A binder for this site on an anti-sigma factor antagonist from Succinivibrionaceae faces a mixed chemical problem. The target's helices display leucine, valine and phenylalanine, which tend to shed water, beside serine, arginine and lysine, which need polar partners if they lose it. An 87-residue helical minibinder has to accommodate both kinds.

Target sequence: MQVTTSKLENKTLFAIDGRIDATTAPQLENTMLGKTQEASEAVLVDFSNVEYISSAGLRTMLKLAKLCNSKKLALRLFGLKPNVLEVFKVSGFSGIIKINADLNEALSSL

Starting binder: SFYYFLFGSDDEVIDLYLEFIDLVLEFRKKFGKENAGFFERAMKEFFRWFIRYQNGEISYDEFLRKLREILERVKKEFREAEAKANQ

Computed backbone of the complex, before any changes:
């Protein structure tokens, strides 16, 4: 699992590649929560190369959502594959974290 | 509300909820999304106990104990469903 951080104007973009599970979630969490401390306006998370997410990954995303909320940052996830989107829907997380089809839709929702 | 449950709950409560979600996801993988009624009932119980805790009707320790009881019941119902499917 790899995570890259980039800036898009005043927004922070995380791109995740691979599986998000109990083994990989700690690295992902450390990177995203650390970089979000420096973020402004919005945090965008690209899921287009995410193959799998476990409950450990959901916990990480909840922590990110809580941090964004406390810092008054918008949070948008996008590009979720059907199997990953199902996990967010079943858990109810899709009702509390905004999910868009792609980057352009995420940017338009800000 | 569900938003308040997720954002207002500490790590131990969230861990119990996510363990429950793991069971739901596993059941759906094995049996499809049909016959999920006992999960729906368990979800409603989680929320009702959370509301009672928020209202001061039960202590935090009582709340956790009730959630753990729900989890154990759901695990038992899951095993029973697996046993019936193998008949």
């Amino acid at each position: 699992m790899q995570v890259t951080t980039s800036k898009l104007e005043n927004k922070t973009l995380f791109a995740i590649d691979g599986r998000i599970d109990a083994t990989t979630a700690p690295q992902l969490e450390n990177t995203m929560l650390g970089k979000t401390q420096e973020a402004s306006e919005a945090v965008l998370v690209d899921f287009s190369n995410v193959e799998y997410i476990s409950s450990a990954g959901l916990r990480t995303m909840l922590k990110l959502a809580k941090l964004c909320n406390s810092k008054k940052l918008a949070l948008r996830l996008f590009g979720l594959k059907p199997n990953v989107l199902e996990v967010f829907k079943v858990s109810g997380f899709s009702g509390i974290i905004k999910i868009n089809a792609d980057l352009n839709e995420a940017l338009s929702s800000l | 509300s569900f938003y308040y449950f997720l954002f207002g709950s500490d790590d131990e409560v969230i861990d119990l909820y996510l363990e429950f979600i793991d069971l739901v996801l596993e059941f759906r993988k094995k049996f499809g999304k049909e016959n999920a009624g006992f999960f729906e009932r368990a979800m409603k119980e989680f929320f009702r106990w959370f509301i009672r805790y928020q209202n001061g009707e039960i202590s935090y320790d009582e709340f956790l104990r009730k959630l753990r009881e729900i989890l154990e019941r759901v695990k038992k119902e899951f095993r029973e469903a697996e046993a019936k499917a193998n008949q």

All structures and changes in binding here come from computation, not experiment. Every edit is made in the binder, and each variant is compared with the current lead, initially the starting design.

## Variant 1

Q: What follows from I14->K and D22->N, both in helix 2?

A: The pair is predicted to destabilize the complex greatly. I14 rests against the target's L62, whereas lysine only grazes the target's R59, a like charge. N22 loses the aspartate's hydrogen bond to target S55. Either edit could be responsible.

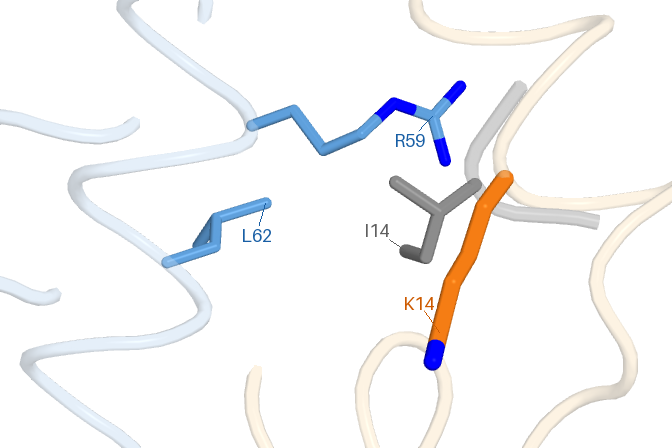
I14->K near target R59 and L62, with the old side chain gray, the new one orange and target residues blue. Throughout, dashed lines are the polar contacts of just the one model drawn; the text follows the consensus of the predictions, so the two can differ.

## Variant 2

Q: What does F2->S, in helix 1, do?

A: Predicted stability is essentially unchanged. Serine gives up the ring's contact with G92 in a target loop, but the binder's Y3 shifts there from target I96, perhaps compensating.

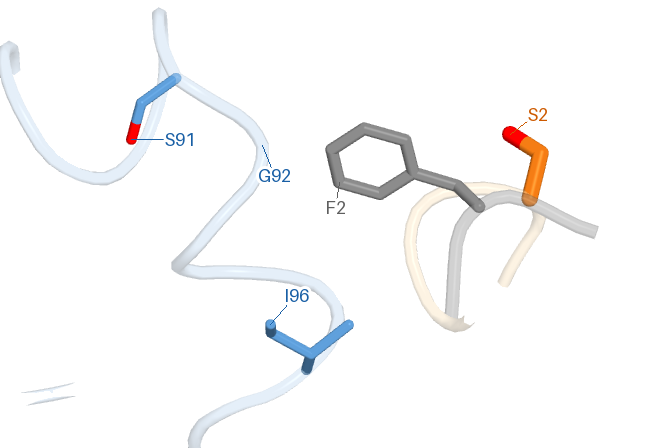
F2->S with target S91, G92 and I96.

## Variant 3

Q: How do L6->W in helix 1 and D11->Q in helix 2 fare?

A: The modelled complex is about as stable as before. Tryptophan keeps leucine's contacts with target F93 and I96 and adds L62 and S91, but loses a backbone hydrogen bond to K66. Q11 drops the salt bridge to target R59. Gains and losses may cancel.

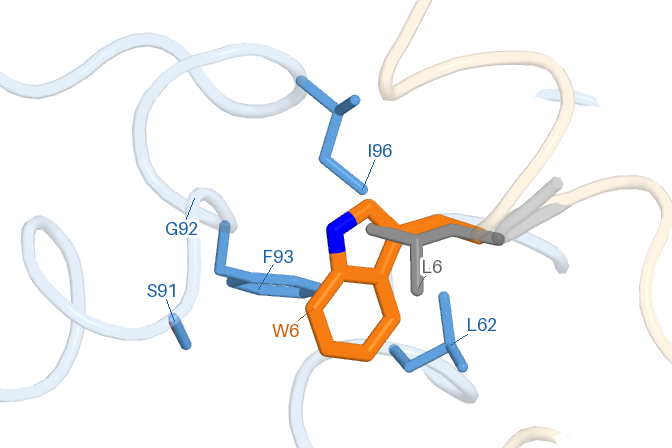
L6->W with target L62, S91, G92, F93 and I96.

## Variant 4

Q: What about F7->M in helix 1 with M43->Q in helix 3?

A: These edits are predicted to stabilize the complex, and both enter the current lead. M7 retains the ring's contacts with target A65, K66 and N69, though not I96. Q43 brushes target V90 and S91, where methionine had no lasting contact. A flexible chain at 7 or a polar amide at 43 may fit better, but their effects cannot be separated.

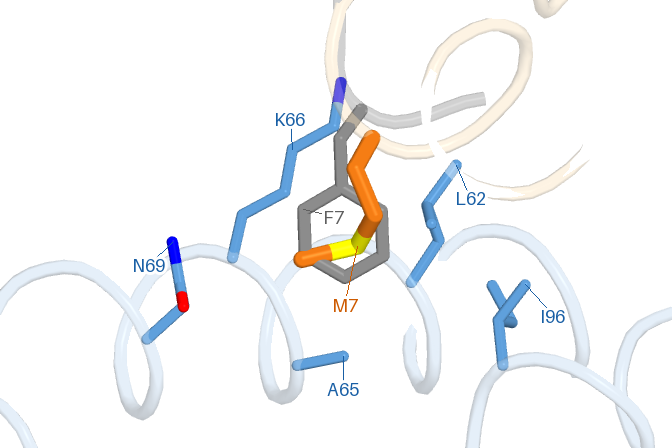
F7->M with target L62, A65, K66, N69 and I96.

## Variant 5

Q: Does the hydroxyl added by F2->Y matter?

A: Predicted stability hardly moves. Tyrosine loses the contact with target G92, as serine did, suggesting that this contact contributes little.

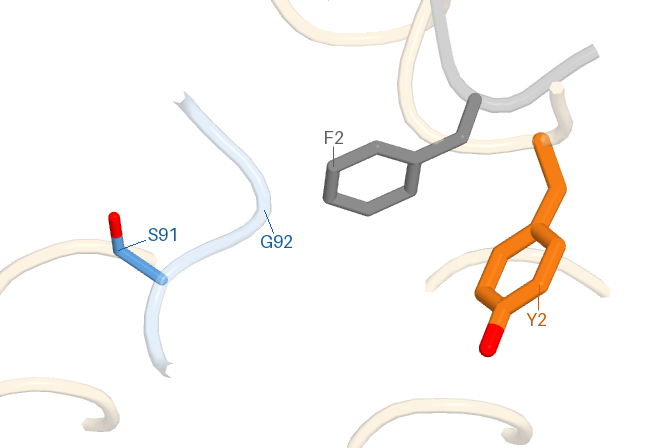
F2->Y with target S91 and G92.

## Variant 6

Q: What comes of I21->M in helix 2?

A: The edit is predicted to leave stability about level. Methionine keeps isoleucine's contact with target S91 and also reaches V90. However, the binder's V24 and L25 lose V90, and its L18 loses target L58, so the packing seems merely redistributed.

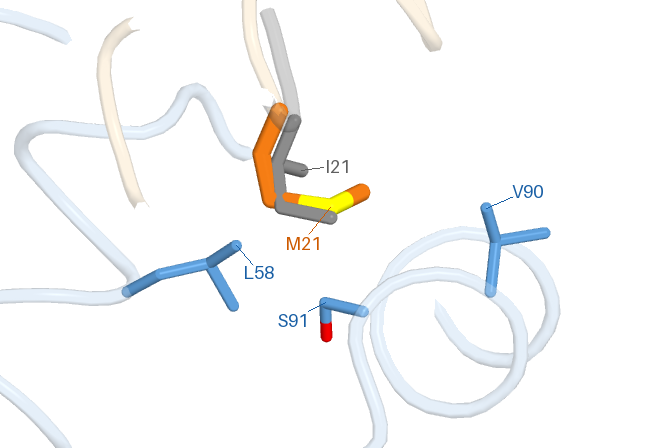
I21->M with target L58, V90 and S91.

## Variant 7

Q: What happens with D22->I and Q43->E?

A: A large destabilization of the complex is predicted. I22 lies against target S55 but cannot hydrogen-bond to it as aspartate does, while the charged E43 loses touch with target V90 and S91. Leaving the serine without its partner is a plausible cost, though E43 may share the blame.

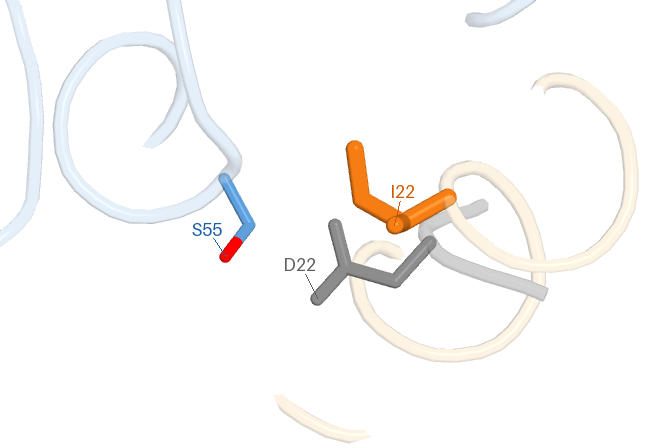
D22->I with target S55.

## Variant 8

Q: How does the complex respond to L6->F?

A: Its predicted stability stays much the same. Phenylalanine keeps leucine's hold on target F93 and I96 and adds G92, which the binder's F2 releases. This patch appears to accept aliphatic and aromatic side chains alike.

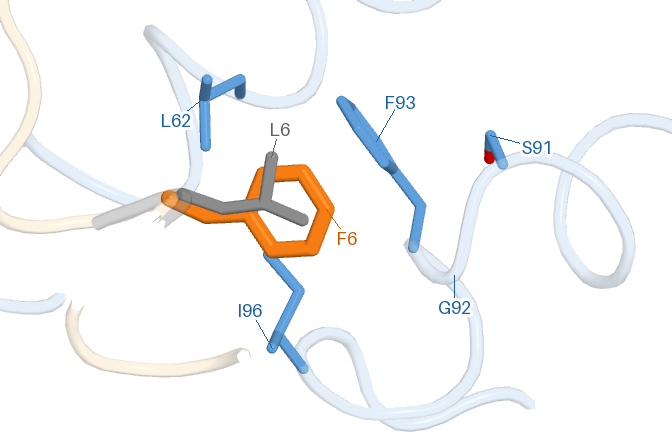
L6->F with target L62, S91, G92, F93 and I96.

## Variant 9

Q: What is the effect of M7->S?

A: It is predicted to destabilize the complex. Methionine stretches across target A65, K66 and N69, while serine just skims K66. The short, polar side chain probably covers too little of this helix.

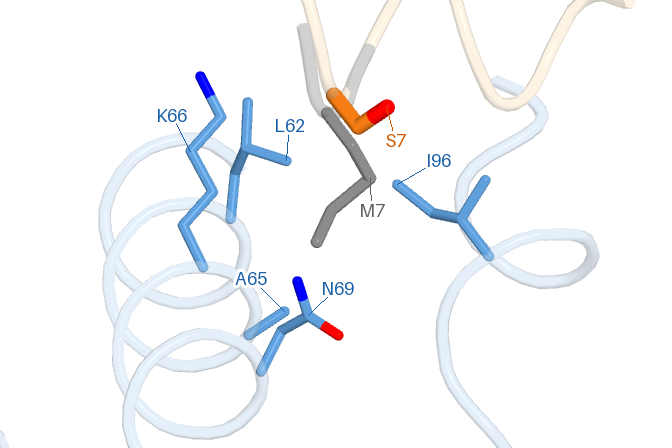
M7->S with target L62, A65, K66, N69 and I96.

## Variant 10

Q: And Y3->S, also in helix 1?

A: No real change in stability is predicted. Serine still meets target I96, as tyrosine did, and the binder's M7 now reaches it too. The ring seems dispensable.

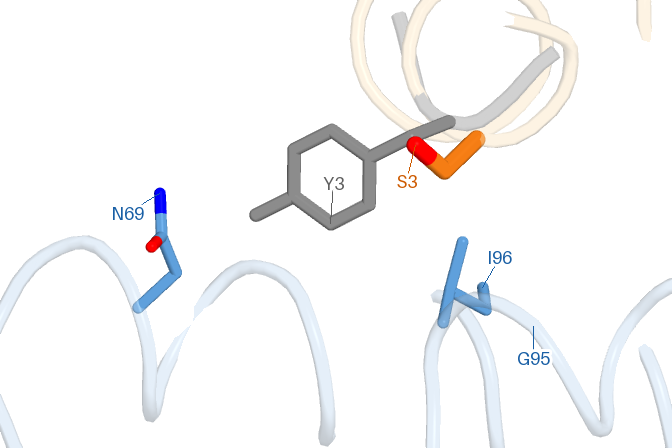
Y3->S with target N69, G95 and I96.

## Variant 11

Q: What do D15->G and Y17->V do to helix 2?

A: Together they are predicted to destabilize the complex severely. G15 forfeits the salt bridge to target R59, and V17 lacks the hydrogen bond that tyrosine makes to the backbone of target S91. The binder's L18 also loses target L58 and F93. Both residues are poorer helix formers than those they replace, and neither edit can be singled out.

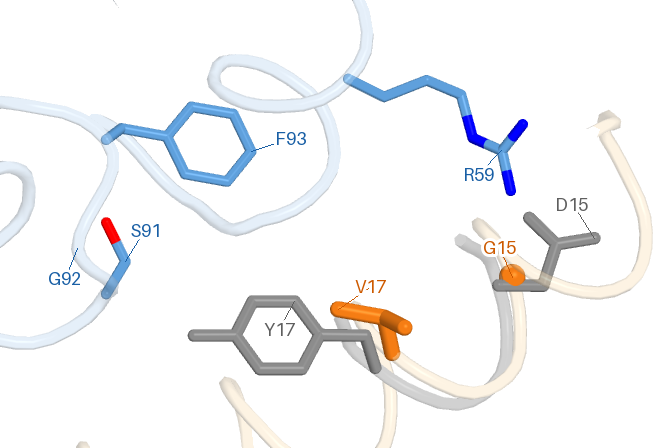
Y17->V and D15->G with target R59, S91, G92 and F93.

## Variant 12

Q: Does Q43->H make a difference?

A: The computed effect on stability is negligible. Glutamine lightly touches target V90 and S91, and histidine only S91. Either polar, largely uncharged side chain seems acceptable at this edge.

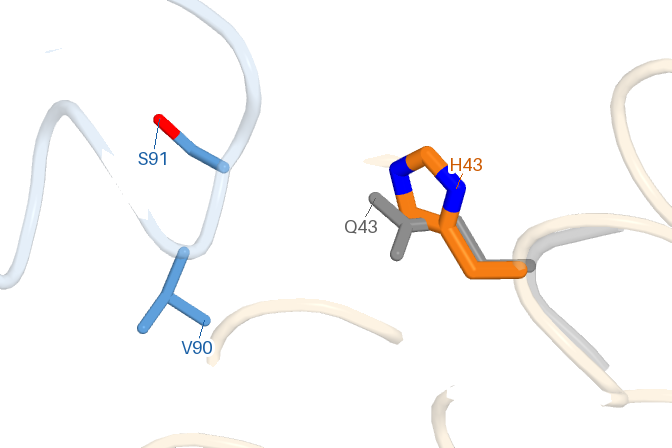
Q43->H with target V90 and S91.

## Variant 13

Q: What if F2->Y accompanies L18->V in helix 2?

A: The combination is predicted to destabilize the complex. Y2 again loses target G92, but that edit was neutral alone, which implicates L18->V. Leucine reaches target L58, R59 and F93, whereas the shorter valine meets only S55, probably leaving nonpolar space unfilled.

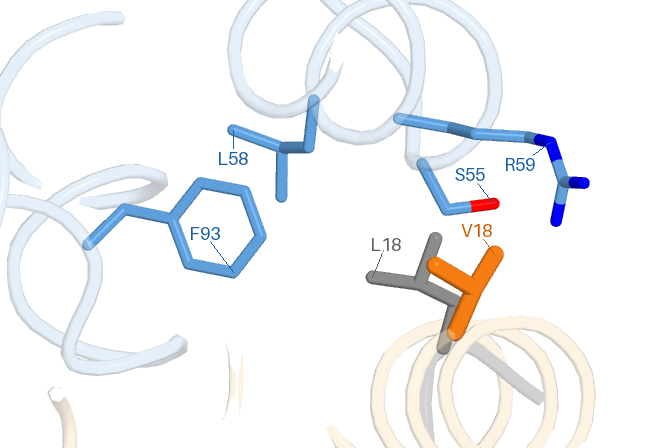
L18->V with target S55, L58, R59 and F93.

## Variant 14

Q: What does L25->P bring to helix 2?

A: The prediction is a sharply destabilized complex. Leucine's contacts with target V87 and V90 vanish, and the binder's R28 also leaves V90. Proline lacks a backbone NH, so it may distort the helix as well as remove nonpolar packing.

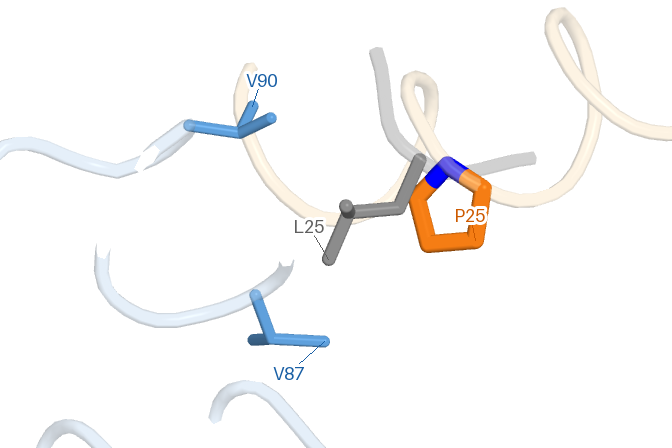
L25->P with target V87 and V90.

## Variant 15

Q: How does L6->F fare alongside D15->E?

A: Predicted stability holds roughly steady. F6 again covers target G92, F93 and I96, now with a backbone hydrogen bond to K66. E15 preserves the salt bridge to target R59, suggesting that either acid can serve.

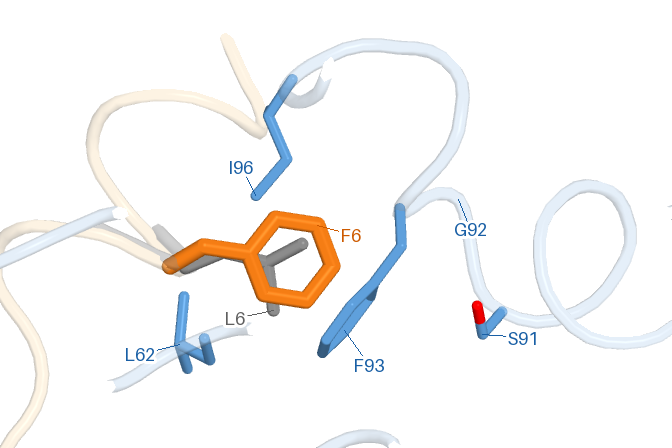
L6->F with target L62, S91, G92, F93 and I96.

## Variant 16

Q: What results from V24->F in helix 2?

A: The edit is predicted to stabilize the complex and joins the current lead. Both side chains lie against target V90, so the contacts alone do not explain the gain. The larger ring may bury more of that valine.

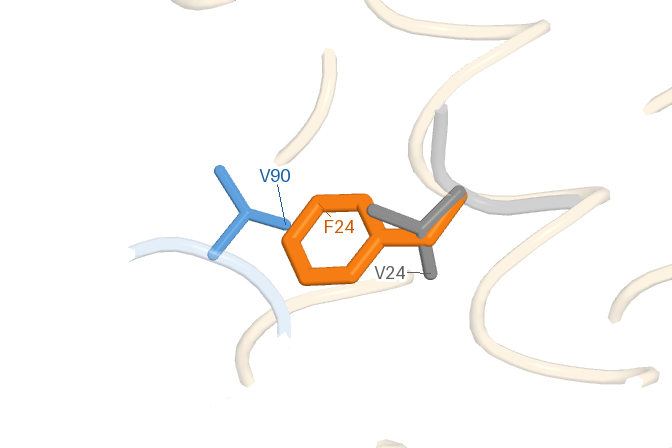
V24->F with target V90.

## Variant 17

Q: What about Y3->K with Q54->I in helix 3?

A: The pair is about neutral for predicted stability. Lysine takes over tyrosine's contact with target I96, presumably through its hydrocarbon stem. Neither residue at binder position 54 engages the target.

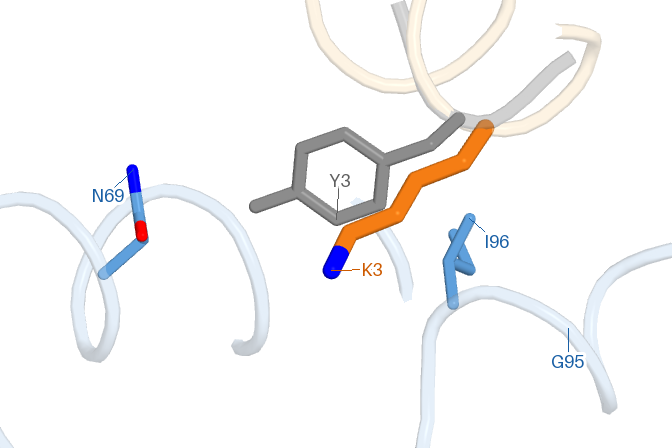
Y3->K with target N69, G95 and I96.

## Variant 18

Q: What does I14->N do on its own?

A: It is predicted to destabilize the complex greatly. Isoleucine sits against target L62, while asparagine only brushes L62 and R59. A polar amide is probably a poor cover for leucine, and losing the same packing could explain variant 1.

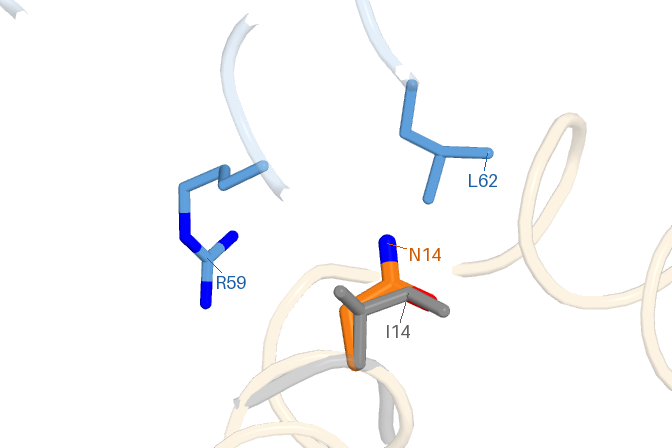
I14->N with target R59 and L62.

## Variant 19

Q: What follows from S9->G, in the loop after helix 1, with F63->I in helix 4?

A: Destabilization of the complex is predicted. The backbone hydrogen bond from S9 to target K66 fades to a glancing contact, perhaps because glycine loosens the loop. Position 63 stays clear of the target, but its edit could disturb the binder's fold, so the cause is uncertain.

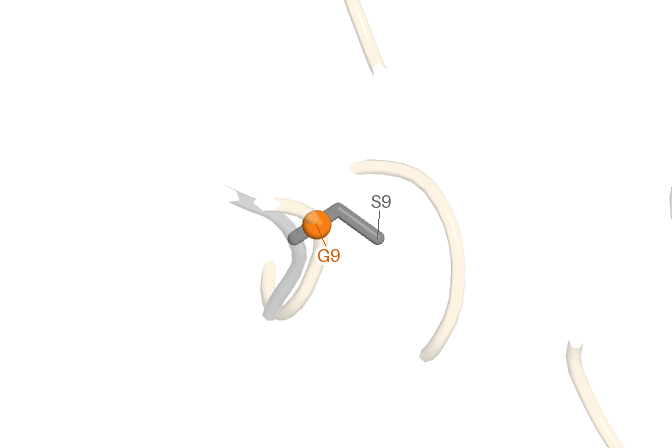
S9->G, with no target residue near enough to be drawn.

## What this target asks of a binder

The best design overall is variant 16, carrying F7->M, M43->Q and V24->F. Its complex is predicted to be far more stable than the starting one, with a confidently modelled interface in which Q43 hydrogen-bonds to the backbone of target V90.

Final binder: SFYYFLMGSDDEVIDLYLEFIDLFLEFRKKFGKENAGFFERAQKEFFRWFIRYQNGEISYDEFLRKLREILERVKKEFREAEAKANQ

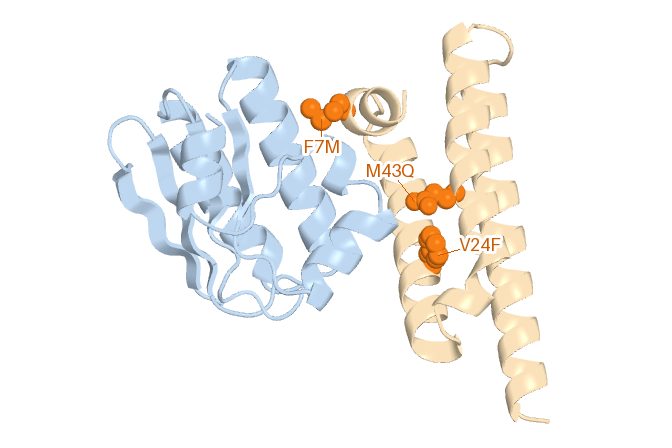
The whole final complex, with the target pale blue, the binder pale orange and side chains that differ from the start as orange spheres.

The predictions favor a nonpolar face along binder helix 2: isoleucine at 14 against target L62, leucine at 18 reaching L58 and F93, phenylalanine at 24 on V90, and leucine at 25 on V87 and V90. Position 7 suits a long side chain such as methionine across target A65, K66 and N69.

They also favor keeping the surrounding polar links, although this evidence comes from paired edits: an acid at 15 for target R59, tyrosine at 17 for the S91 backbone, aspartate at 22 for S55, and serine at 9 for K66. The binder's R28 pairs with target E86 but is untested.

Binder positions 2 and 3 tolerate varied side chains, 6 and 21 accept other nonpolar ones, and 43 takes glutamine or histidine. The predictions argue against a polar residue at 14, short side chains at 7 or 18, and proline at 25.